Target, the arabinose operon regulatory protein of Enterobacterales: MIEACQYVTNHLASEVKIEEVARHVCLSPSRLAHLFREQMGVNLLRWREDQRVIRAKLLLQTTQEPIASVGREVGYDDQLYFSRVFRKRVGVSPSDFRRRNQDAHDSLAAQTAWPLARSAIS

Starting minibinder: MSEKTIREFIKLLSEEEKKELLFALYRMFAILSKEDEAVVAMLKEVDKSEKSKEAEYMKMELQRINNVIDVMLIQIYYLIQIINEQLKEKEQ

Predicted complex (target, then binder):
């Protein structure tokens, strides 16, 4: 099961289907879906979406990338769909989230400033 | 610095210990994401309610809780990335 989580995390922005993850861990798609929900408490695609949303929050706080670019970077090609998912999960639009957190003078961003710019970590 | 110290501490863990920690972090992420969703749903209900001092207080407390959960989720996300990066470096 850890291998499935690692695969999903390492391919977060890709159109990875459950069948591909299942092949990677040598399980049927049905067996993977069942074990994942049993051990993780959520289904695999929901767990991926949760990570995409957290990564989007981080990008919105720490960069000035356009909303569409943030969406694509976390795995959503359609900006309108990304904004809809984000609003459903977060309660505000991506633009409003960015504005709110920058105006609060970045207590959350300061705590979350991860030095990714070390060139891609190396 | 804090991140450098964390990376060095994790490096001292065996591969087995790293994998155990990683799986615990994956599950903690799932749990806290569910709690965050519940808090967001409560905020939406408070925003629909009649304005009152009680409703304003409730909104402030829910926003504070939401911020705390977001910080935790982001920190868990960072730790997951560090561990996965170090496990990839050990691919022999």
């Amino acid at each position: 099961m850890i291998e499935a989580c690692q695969y999903v995390t390492n391919h977060l922005a890709s159109e990875v289907k459950i069948e591909e993850v299942a092949r990677h861990v040598c399980l049927s798609p049905s067996r993977l879906a069942h074990l994942f929900r049993e051990q993780m408490g959520v289904n695999l695609l929901r767990w991926r979406e949760d990570q995409r949303v957290i990564r989007a929050k981080l990008l919105l706080q720490t960069t000035q990338e356009p909303i569409a670019s943030v969406g694509r970077e976390v795995g959503y090609d359609d900006q309108l769909y990304f904004s809809r998912v984000f609003r459903k999960r977060v309660g505000v639009s991506p633009s409003d989230f960015r504005r709110r957190n920058q105006d609060a003078h970045d207590s959350l961003a300061a705590q979350t400033a991860w030095p990714l710019a070390r060139s891609a970590i190396s | 610095m804090s991140e450098k110290t964390i990376r060095e501490f994790i490096k001292l863990l065996s591969e087995e210990e790293k994998k155990e920690l990683l799986f615990a972090l994956y599950r903690m992420f799932a749990i806290l994401s569910k709690e965050d969703e519940a808090v967001v749903a409560m905020l939406k209900e408070v925003d629909k309610s009649e304005k009152s001092k009680e409703a304003e207080y409730m909104k402030m407390e829910l926003q504070r809780i939401n911020n705390v959960i977001d910080v935790m989720l982001i920190q868990i996300y960072y730790l997951i990335q560090i561990i996965n990066e170090q496990l990839k470096e050990k691919e022999q």

The site is largely helical, with nonpolar patches around target I2, M40 and W47 and target I54 and L58, bordered by charged residues. The binder covers it mainly with helices 2 and 3. Residues below are the binder's unless marked as target, and the parent is the best design so far. All structures and binding effects are model predictions, untested by experiment.

## Mutant 1

L22 rests on target I2 and Q6, Y77 lies on target I54 and R55, and L87 grazes target Q6. What do L22F, Y77F and L87R do?

Result: Computed binding goes down sharply. F22 loses target I2, F77 trades target I54 for L12, and R87 remains peripheral. The larger ring may fit poorly at 22, though no mutation is isolated.

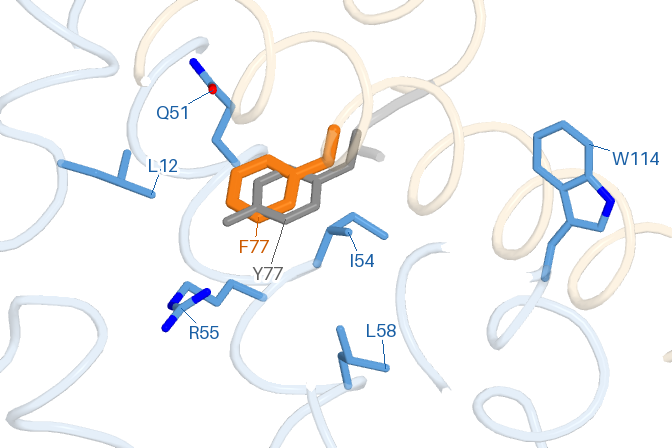
Y77F near target L12, I54 and R55, with the old side chain gray, the new one orange and target residues blue. Here and below, any dashes link polar atoms that lie close in one sampled model; the text follows the consensus of the predictions, so the two can differ.

## Mutant 2

Y26 sits against target C5, Q6 and W47, V71 against target L108 and Q111, and Y78 against target L58 and W114. How do Y26I, V71I and Y78Q fare?

Result: Predicted affinity is lower. I26 exchanges target Q6 for M40, I71 shifts toward target A109, and Q78 adds a hydrogen bond to the target W114 backbone. That bond may not repay the loss of two aromatic rings.

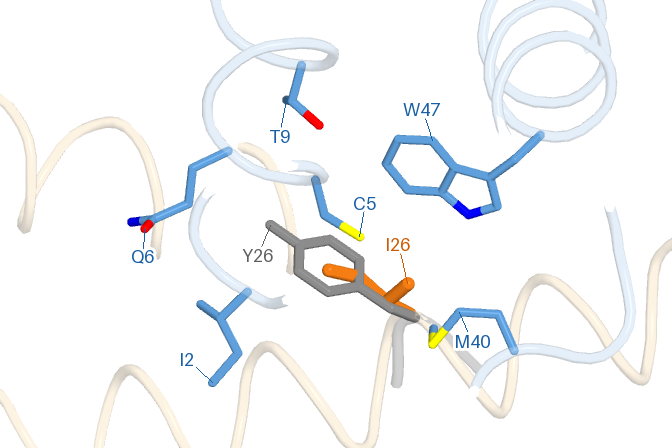
Y26I among target C5, Q6, M40 and W47.

## Mutant 3

Y26 contacts target C5, Q6 and W47, while I65 has no lasting partner. What follows from Y26F and I65M?

Result: The mutant comes out ahead in the prediction and becomes the parent. F26 keeps the same neighbors, M65 stays out of contact, and N84 and K88 reach target N10. This largely nonpolar patch may prefer a ring without a hydroxyl, which is costly to bury.

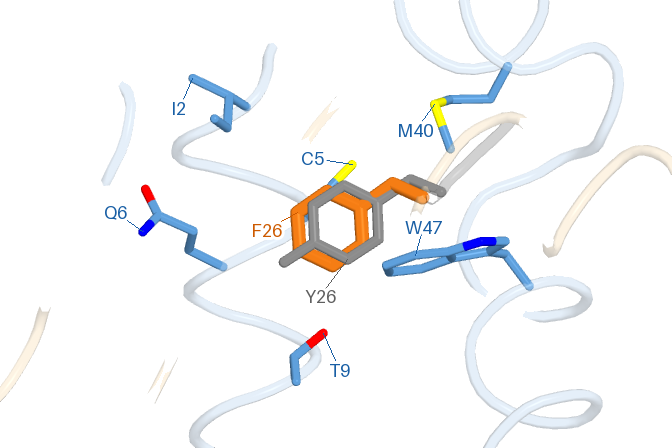
Y26F beside target C5, Q6 and W47.

## Mutant 4

F23 covers target M1, I2 and M40, E37 pairs with target R46, and Y78 touches target L116. What is the effect of F23W, E37D and Y78I?

Result: Computed binding goes up, and all three carry forward. W23 extends to target Q39, and I78 adds target L58 and A117. D37 forms salt bridges with target R46 and R89, despite nearing the like-charged target D50. Broader packing and better charge pairing could both contribute.

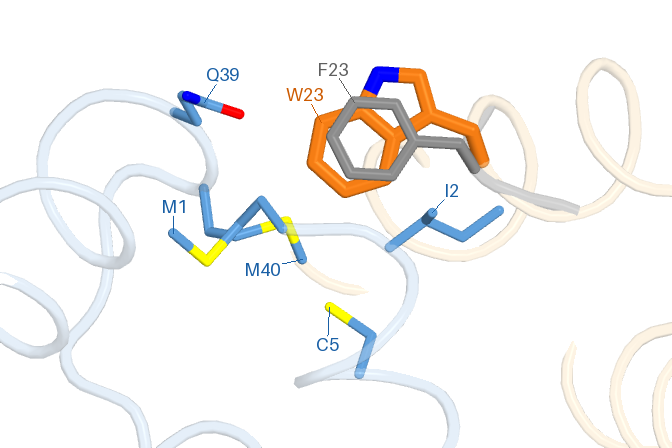
F23W with target M1, I2, Q39 and M40.

## Mutant 5

I6 touches target L116, K44 hydrogen-bonds to the target K88 backbone, N66 has no steady contact, and Q81 brushes target T9 and Q51. Where do I6A, K44A, N66K and Q81E lead?

Result: They are expected to reduce affinity. A6 shifts to target W114, A44 loses the bond, and E81 only grazes target T9. K66 meets target V90 but brings positive charge near target K57, whose salt bridge with D36 disappears. Repulsion and lost polar contacts are plausible causes.

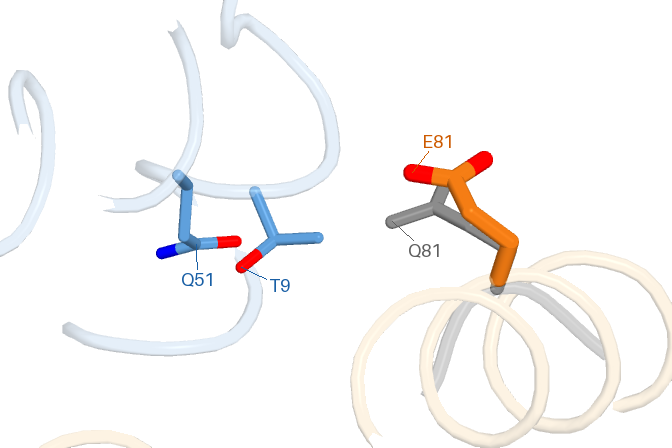
Q81E near target T9 and Q51.

## Mutant 6

F26 now spans target I2, C5, Q6 and W47, and A30 lightly touches target M40, V42 and W47. What happens with F26L and A30Y?

Result: The pair is predicted to destabilize the complex greatly. L26 retains only target C5 and W47, while Y30 lies on target G41 and V42. Leucine probably underfills the ring's space, and tyrosine may crowd its surroundings.

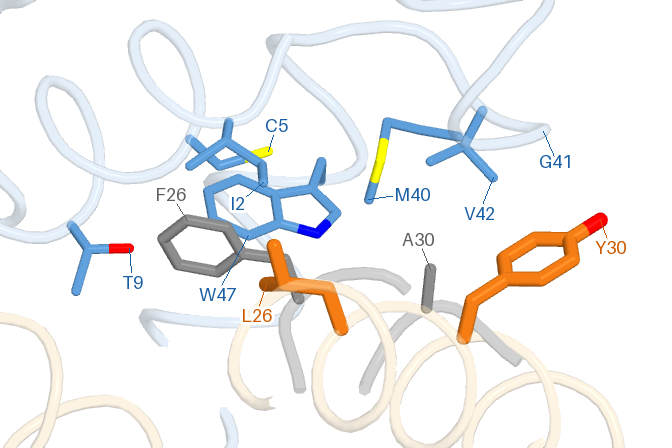
F26L and A30Y with target C5, G41, V42 and W47.

## Mutant 7

L22 contacts target I2 and Q6, Y77 covers target I54, R55 and L58, and K88 skims target N10. How does the complex respond to L22K, Y77S and K88L?

Result: Predicted affinity is far lower, and the binder cannot be placed reliably. New contacts are therefore unknown, but a charge at 22 and a small residue at 77 could weaken both nonpolar patches.

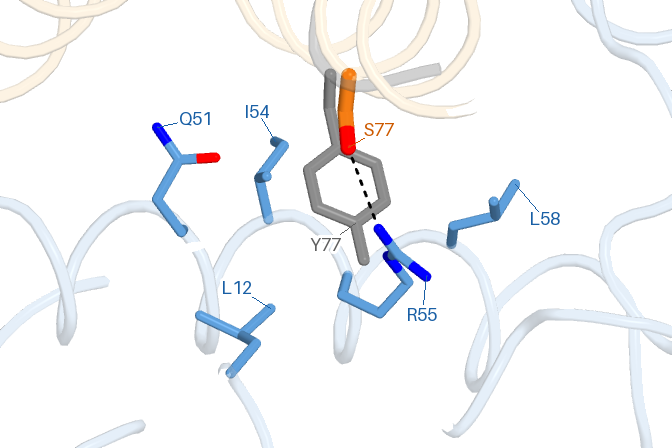
Y77S with target I54, R55 and L58.

## Mutant 8

E3 touches target P115 and L116 and hydrogen-bonds to target S119. F26 adjoins target W47, and L73 and Y77 share target I54. What do E3D, F26Y, L73I and Y77W bring?

Result: This mutant falls far behind in the prediction. D3 keeps only target L116, while Y26 and I73 hold their neighbors. W77 leaves target I54 and reaches target A120 and I121, suggesting that it is too bulky for tyrosine's place.

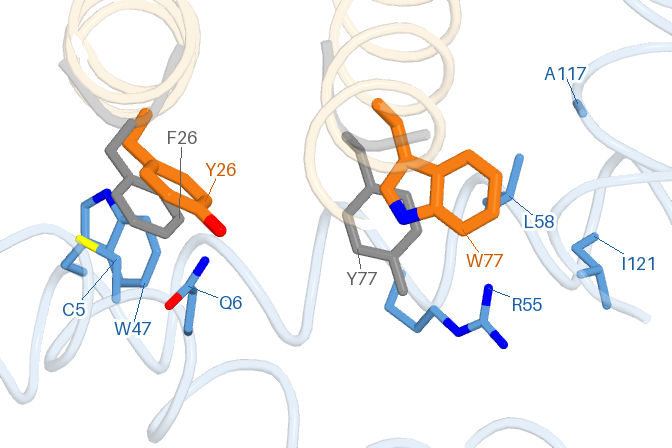
F26Y and Y77W with target C5, W47, R55 and L58.

## Mutant 9

F29 lies across target D50, Q51 and I54, and S33 touches target D50. What comes of F29S and S33N?

Result: Computed binding is about level, so the parent stays. S29 hydrogen-bonds to target Q51, and N33 remains on target D50. In this partly polar spot, a bond may offset the ring's lost packing.

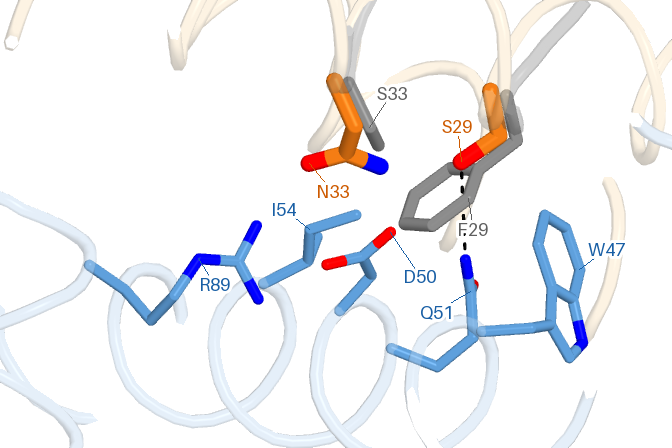
F29S and S33N near target D50, Q51 and I54.

## Mutant 10

L22 and F26 share target I2 and Q6, A30 grazes target M40, and D37 pairs with target R46 and R89. How do L22E, F26L, A30R and D37N perform?

Result: Computed binding goes down steeply, with no dependable binding arrangement. Placing charges near nonpolar surface, shrinking F26 and neutralizing D37 could each do harm.

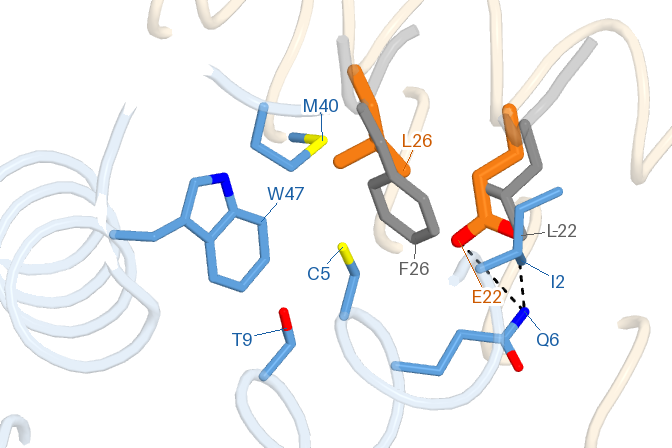
F26L and L22E with target I2, C5, Q6 and W47.

## Mutant 11

E20 has no steady partner, F29 covers target D50, Q51 and I54, and I80 and L87 brush target T9 and Q6, respectively. What about E20A, F29S, I80Q and L87I?

Result: The set is predicted to stabilize the complex and makes the new parent. S29 bonds to target Q51, A20 stays out of contact, and Q80 and I87 touch only lightly. The F26 backbone gains a hydrogen bond to target W47, so helix 2 may seat better. Since F29S also appears in the neutral mutant 9, it cannot take sole credit.

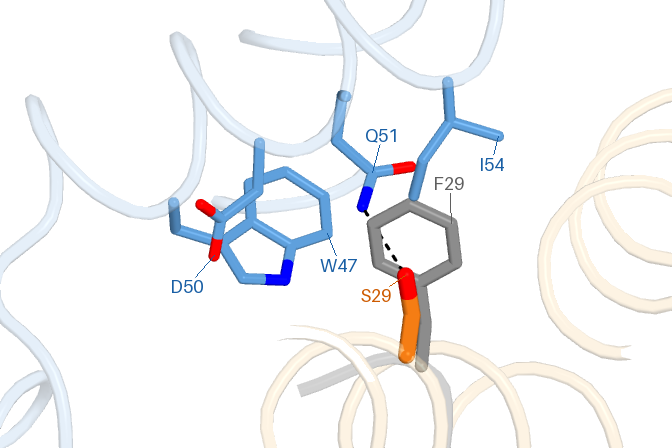
F29S beside target W47, D50, Q51 and I54.

## Mutant 12

F26 meets target I2, C5, Q6 and W47, and L73 rests on target I54. What do F26L and L73F change?

Result: They are expected to reduce affinity greatly. F73 stays on target I54, but L26 loses target I2, Q6 and the backbone bond to target W47. The echo of mutant 6 suggests that position 26 needs its ring.

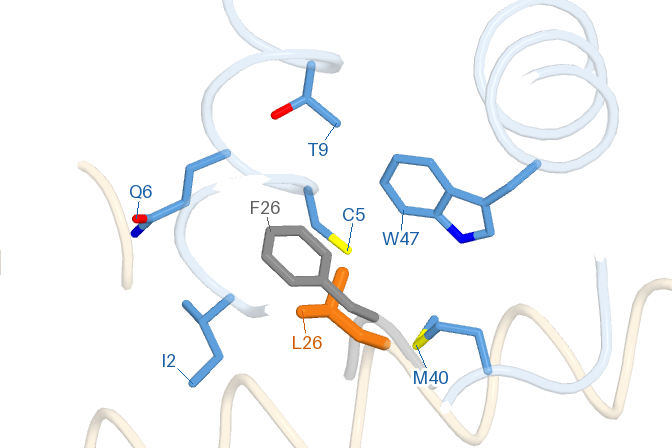
F26L among target I2, C5, Q6 and W47.

## Mutant 13

E3 contacts target P115 and L116, R7 bonds to target S119, L22 lies on target I2 and Q6, and K34 touches target V42 and bonds to the target G41 backbone. How do E3D, R7E, L22N and K34L fare?

Result: Predicted affinity is much lower. D3 moves to target W114, E7 disengages, N22 barely reaches its neighbors, and L34 keeps only target V42. Losing hydrogen-bond donors along with leucine's packing at 22 likely adds up.

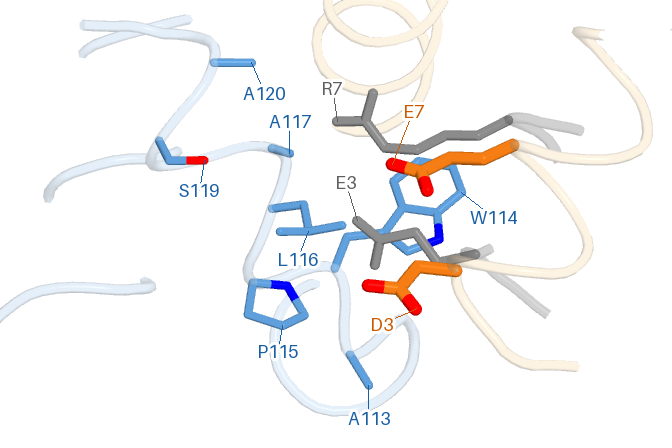
E3D and R7E near target W114, P115, L116 and S119.

## Mutant 14

E3 touches target P115 and L116, I76 has no lasting contact, and Y77 covers target I54, R55 and L58. What follows from E3Q, I76N and Y77F?

Result: The prediction is roughly a tie, and the parent remains. Neither Q3 nor N76 engages steadily, while F77 keeps tyrosine's neighbors and adds target L12 and Q51. The ring appears to matter more than its hydroxyl.

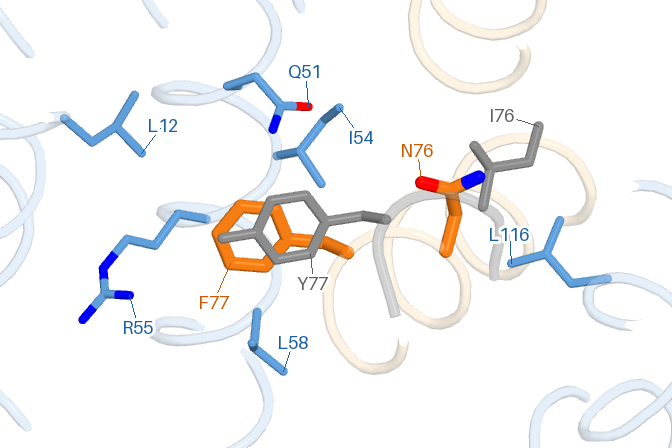
Y77F and I76N with target L12, Q51, I54, R55 and L58.

## Mutant 15

Y77 lies on target I54, R55 and L58, and E85 has no steady partner. What is the effect of Y77F with E85K?

Result: Computed binding hardly moves, leaving the parent in place. F77 adds target L12, and K85 stays out of contact. Mutant 1's drop therefore probably owes more to its other mutations.

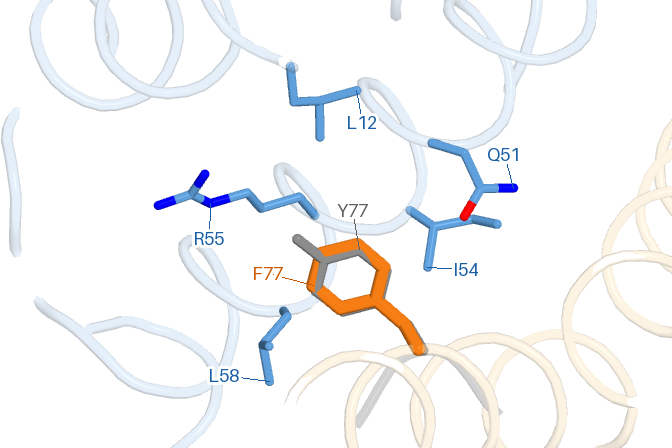
Y77F with target L12, I54, R55 and L58.

## Mutant 16

S29 bonds to target Q51, K44 bonds to the target K88 backbone, and Q75 lacks a regular contact. Where do S29V, K44R and Q75L lead?

Result: The mutant comes out far behind in the prediction, and its placement is uncertain. Valine cannot make serine's bond and offers less surface than the earlier phenylalanine, but the cause is unresolved.

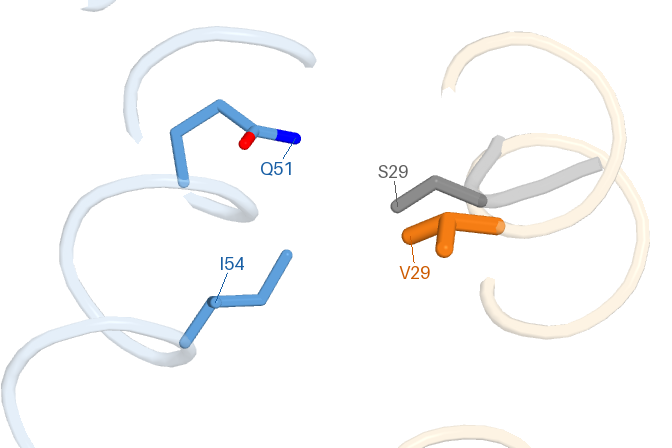
S29V near target Q51 and I54.

## Mutant 17

V40 rests on target V90, Q81 touches target A120, and N84 hydrogen-bonds to target Q6 and N10. What do V40S, Q81M and N84H do?

Result: They are predicted to destabilize the complex. S40 and M81 make only glancing contacts, and H84 bonds to target N10 but merely touches target Q6. Looser packing and the missing bond may share the blame.

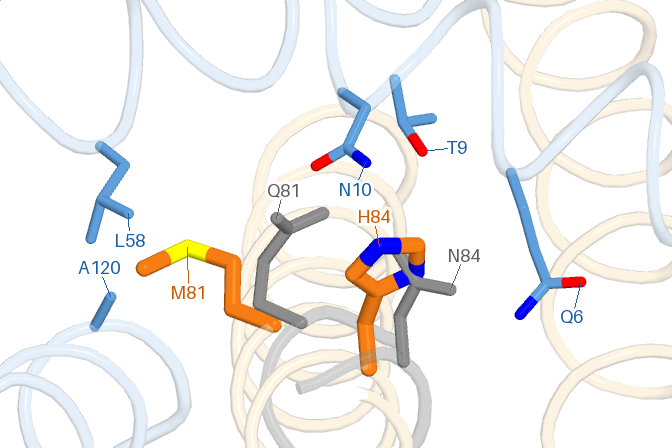
N84H and Q81M with target Q6, N10, L58 and A120.

## Mutant 18

E3 meets target P115 and L116, A30 skims target M40, V42 and W47, and D37 bridges target R46 and R89. How do E3N, A30L and D37V perform?

Result: Computed binding goes down heavily. N3 and V37 have no steady partners, while L30 presses on target M40 and V42. The lost salt bridges are a likely cost, and leucine may wedge helix 2 away, since F26 loses its backbone bond.

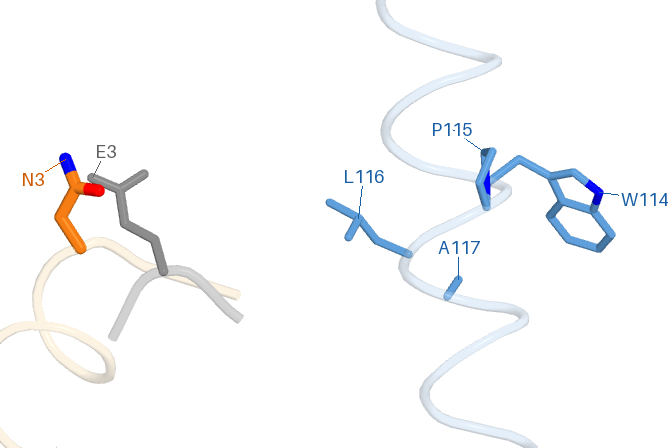
E3N near target W114, P115 and L116.

## Mutant 19

E3 contacts target P115 and L116, Q81 touches target A120, and K88 grazes target N10. What comes of E3Q, Q81E and K88Q?

Result: Predicted affinity is essentially unchanged, so the parent stands. Q3 keeps target L116, E81 brushes target T9 and I121, and Q88 bonds to target N10, while R7 loses its bond to target S119. These peripheral trades may cancel.

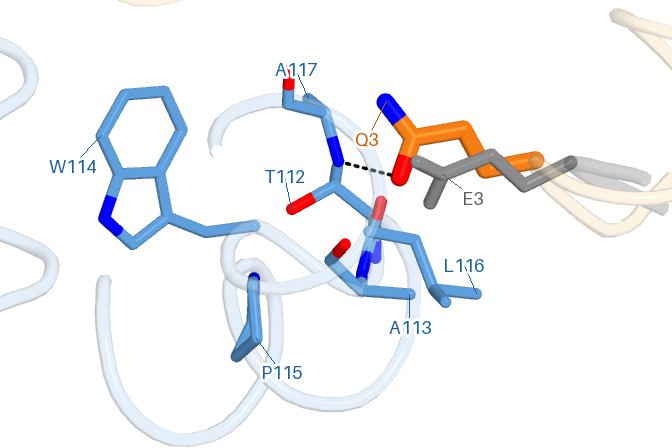
E3Q beside target P115 and L116.

## The resulting design

Mutant 11 is the best overall, with a confidently modelled interface and predicted binding far above the start. It carries E20A, F23W, Y26F, F29S, E37D, I65M, Y78I, I80Q and L87I.

Final sequence: MSEKTIREFIKLLSEEEKKALLWALFRMSAILSKEDDAVVAMLKEVDKSEKSKEAEYMKMELQRMNNVIDVMLIQIYILQQIINEQIKEKEQ

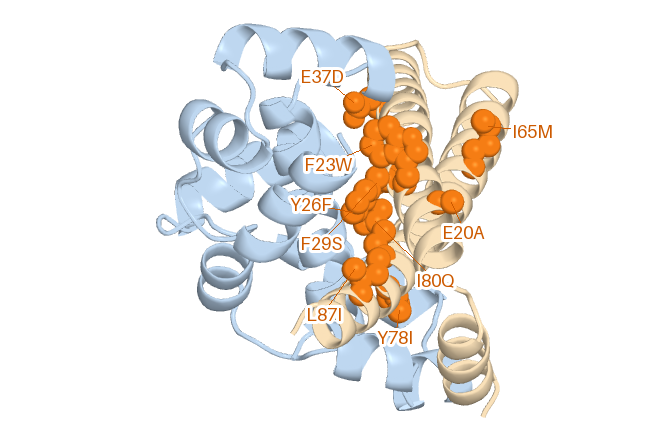
The final complex, with the target pale blue, the binder pale orange and side chains that differ from the start as orange spheres.

## What this target wants

The predictions favor nonpolar coverage of two patches, though every mutant combines changes and individual preferences remain inferences. L22, W23 and F26 cover the patch formed by target I2, C5, M40 and W47. L73, I78 and a tyrosine or phenylalanine at 77 cover the one around target I54 and L58.

Around these, the favored design has matched polar groups: D37 for target R46 and R89, D36 and D70 for target K57, S29 for target Q51, and N84 for target Q6 and N10. K34 and K44 donate hydrogen bonds to the target backbone.

The predictions argue against replacing L22 with polar or aromatic residues, removing the ring at 26, enlarging A30, neutralizing D37, or putting serine or tryptophan at 77. Peripheral positions such as 76, 85 and 88 appear more forgiving.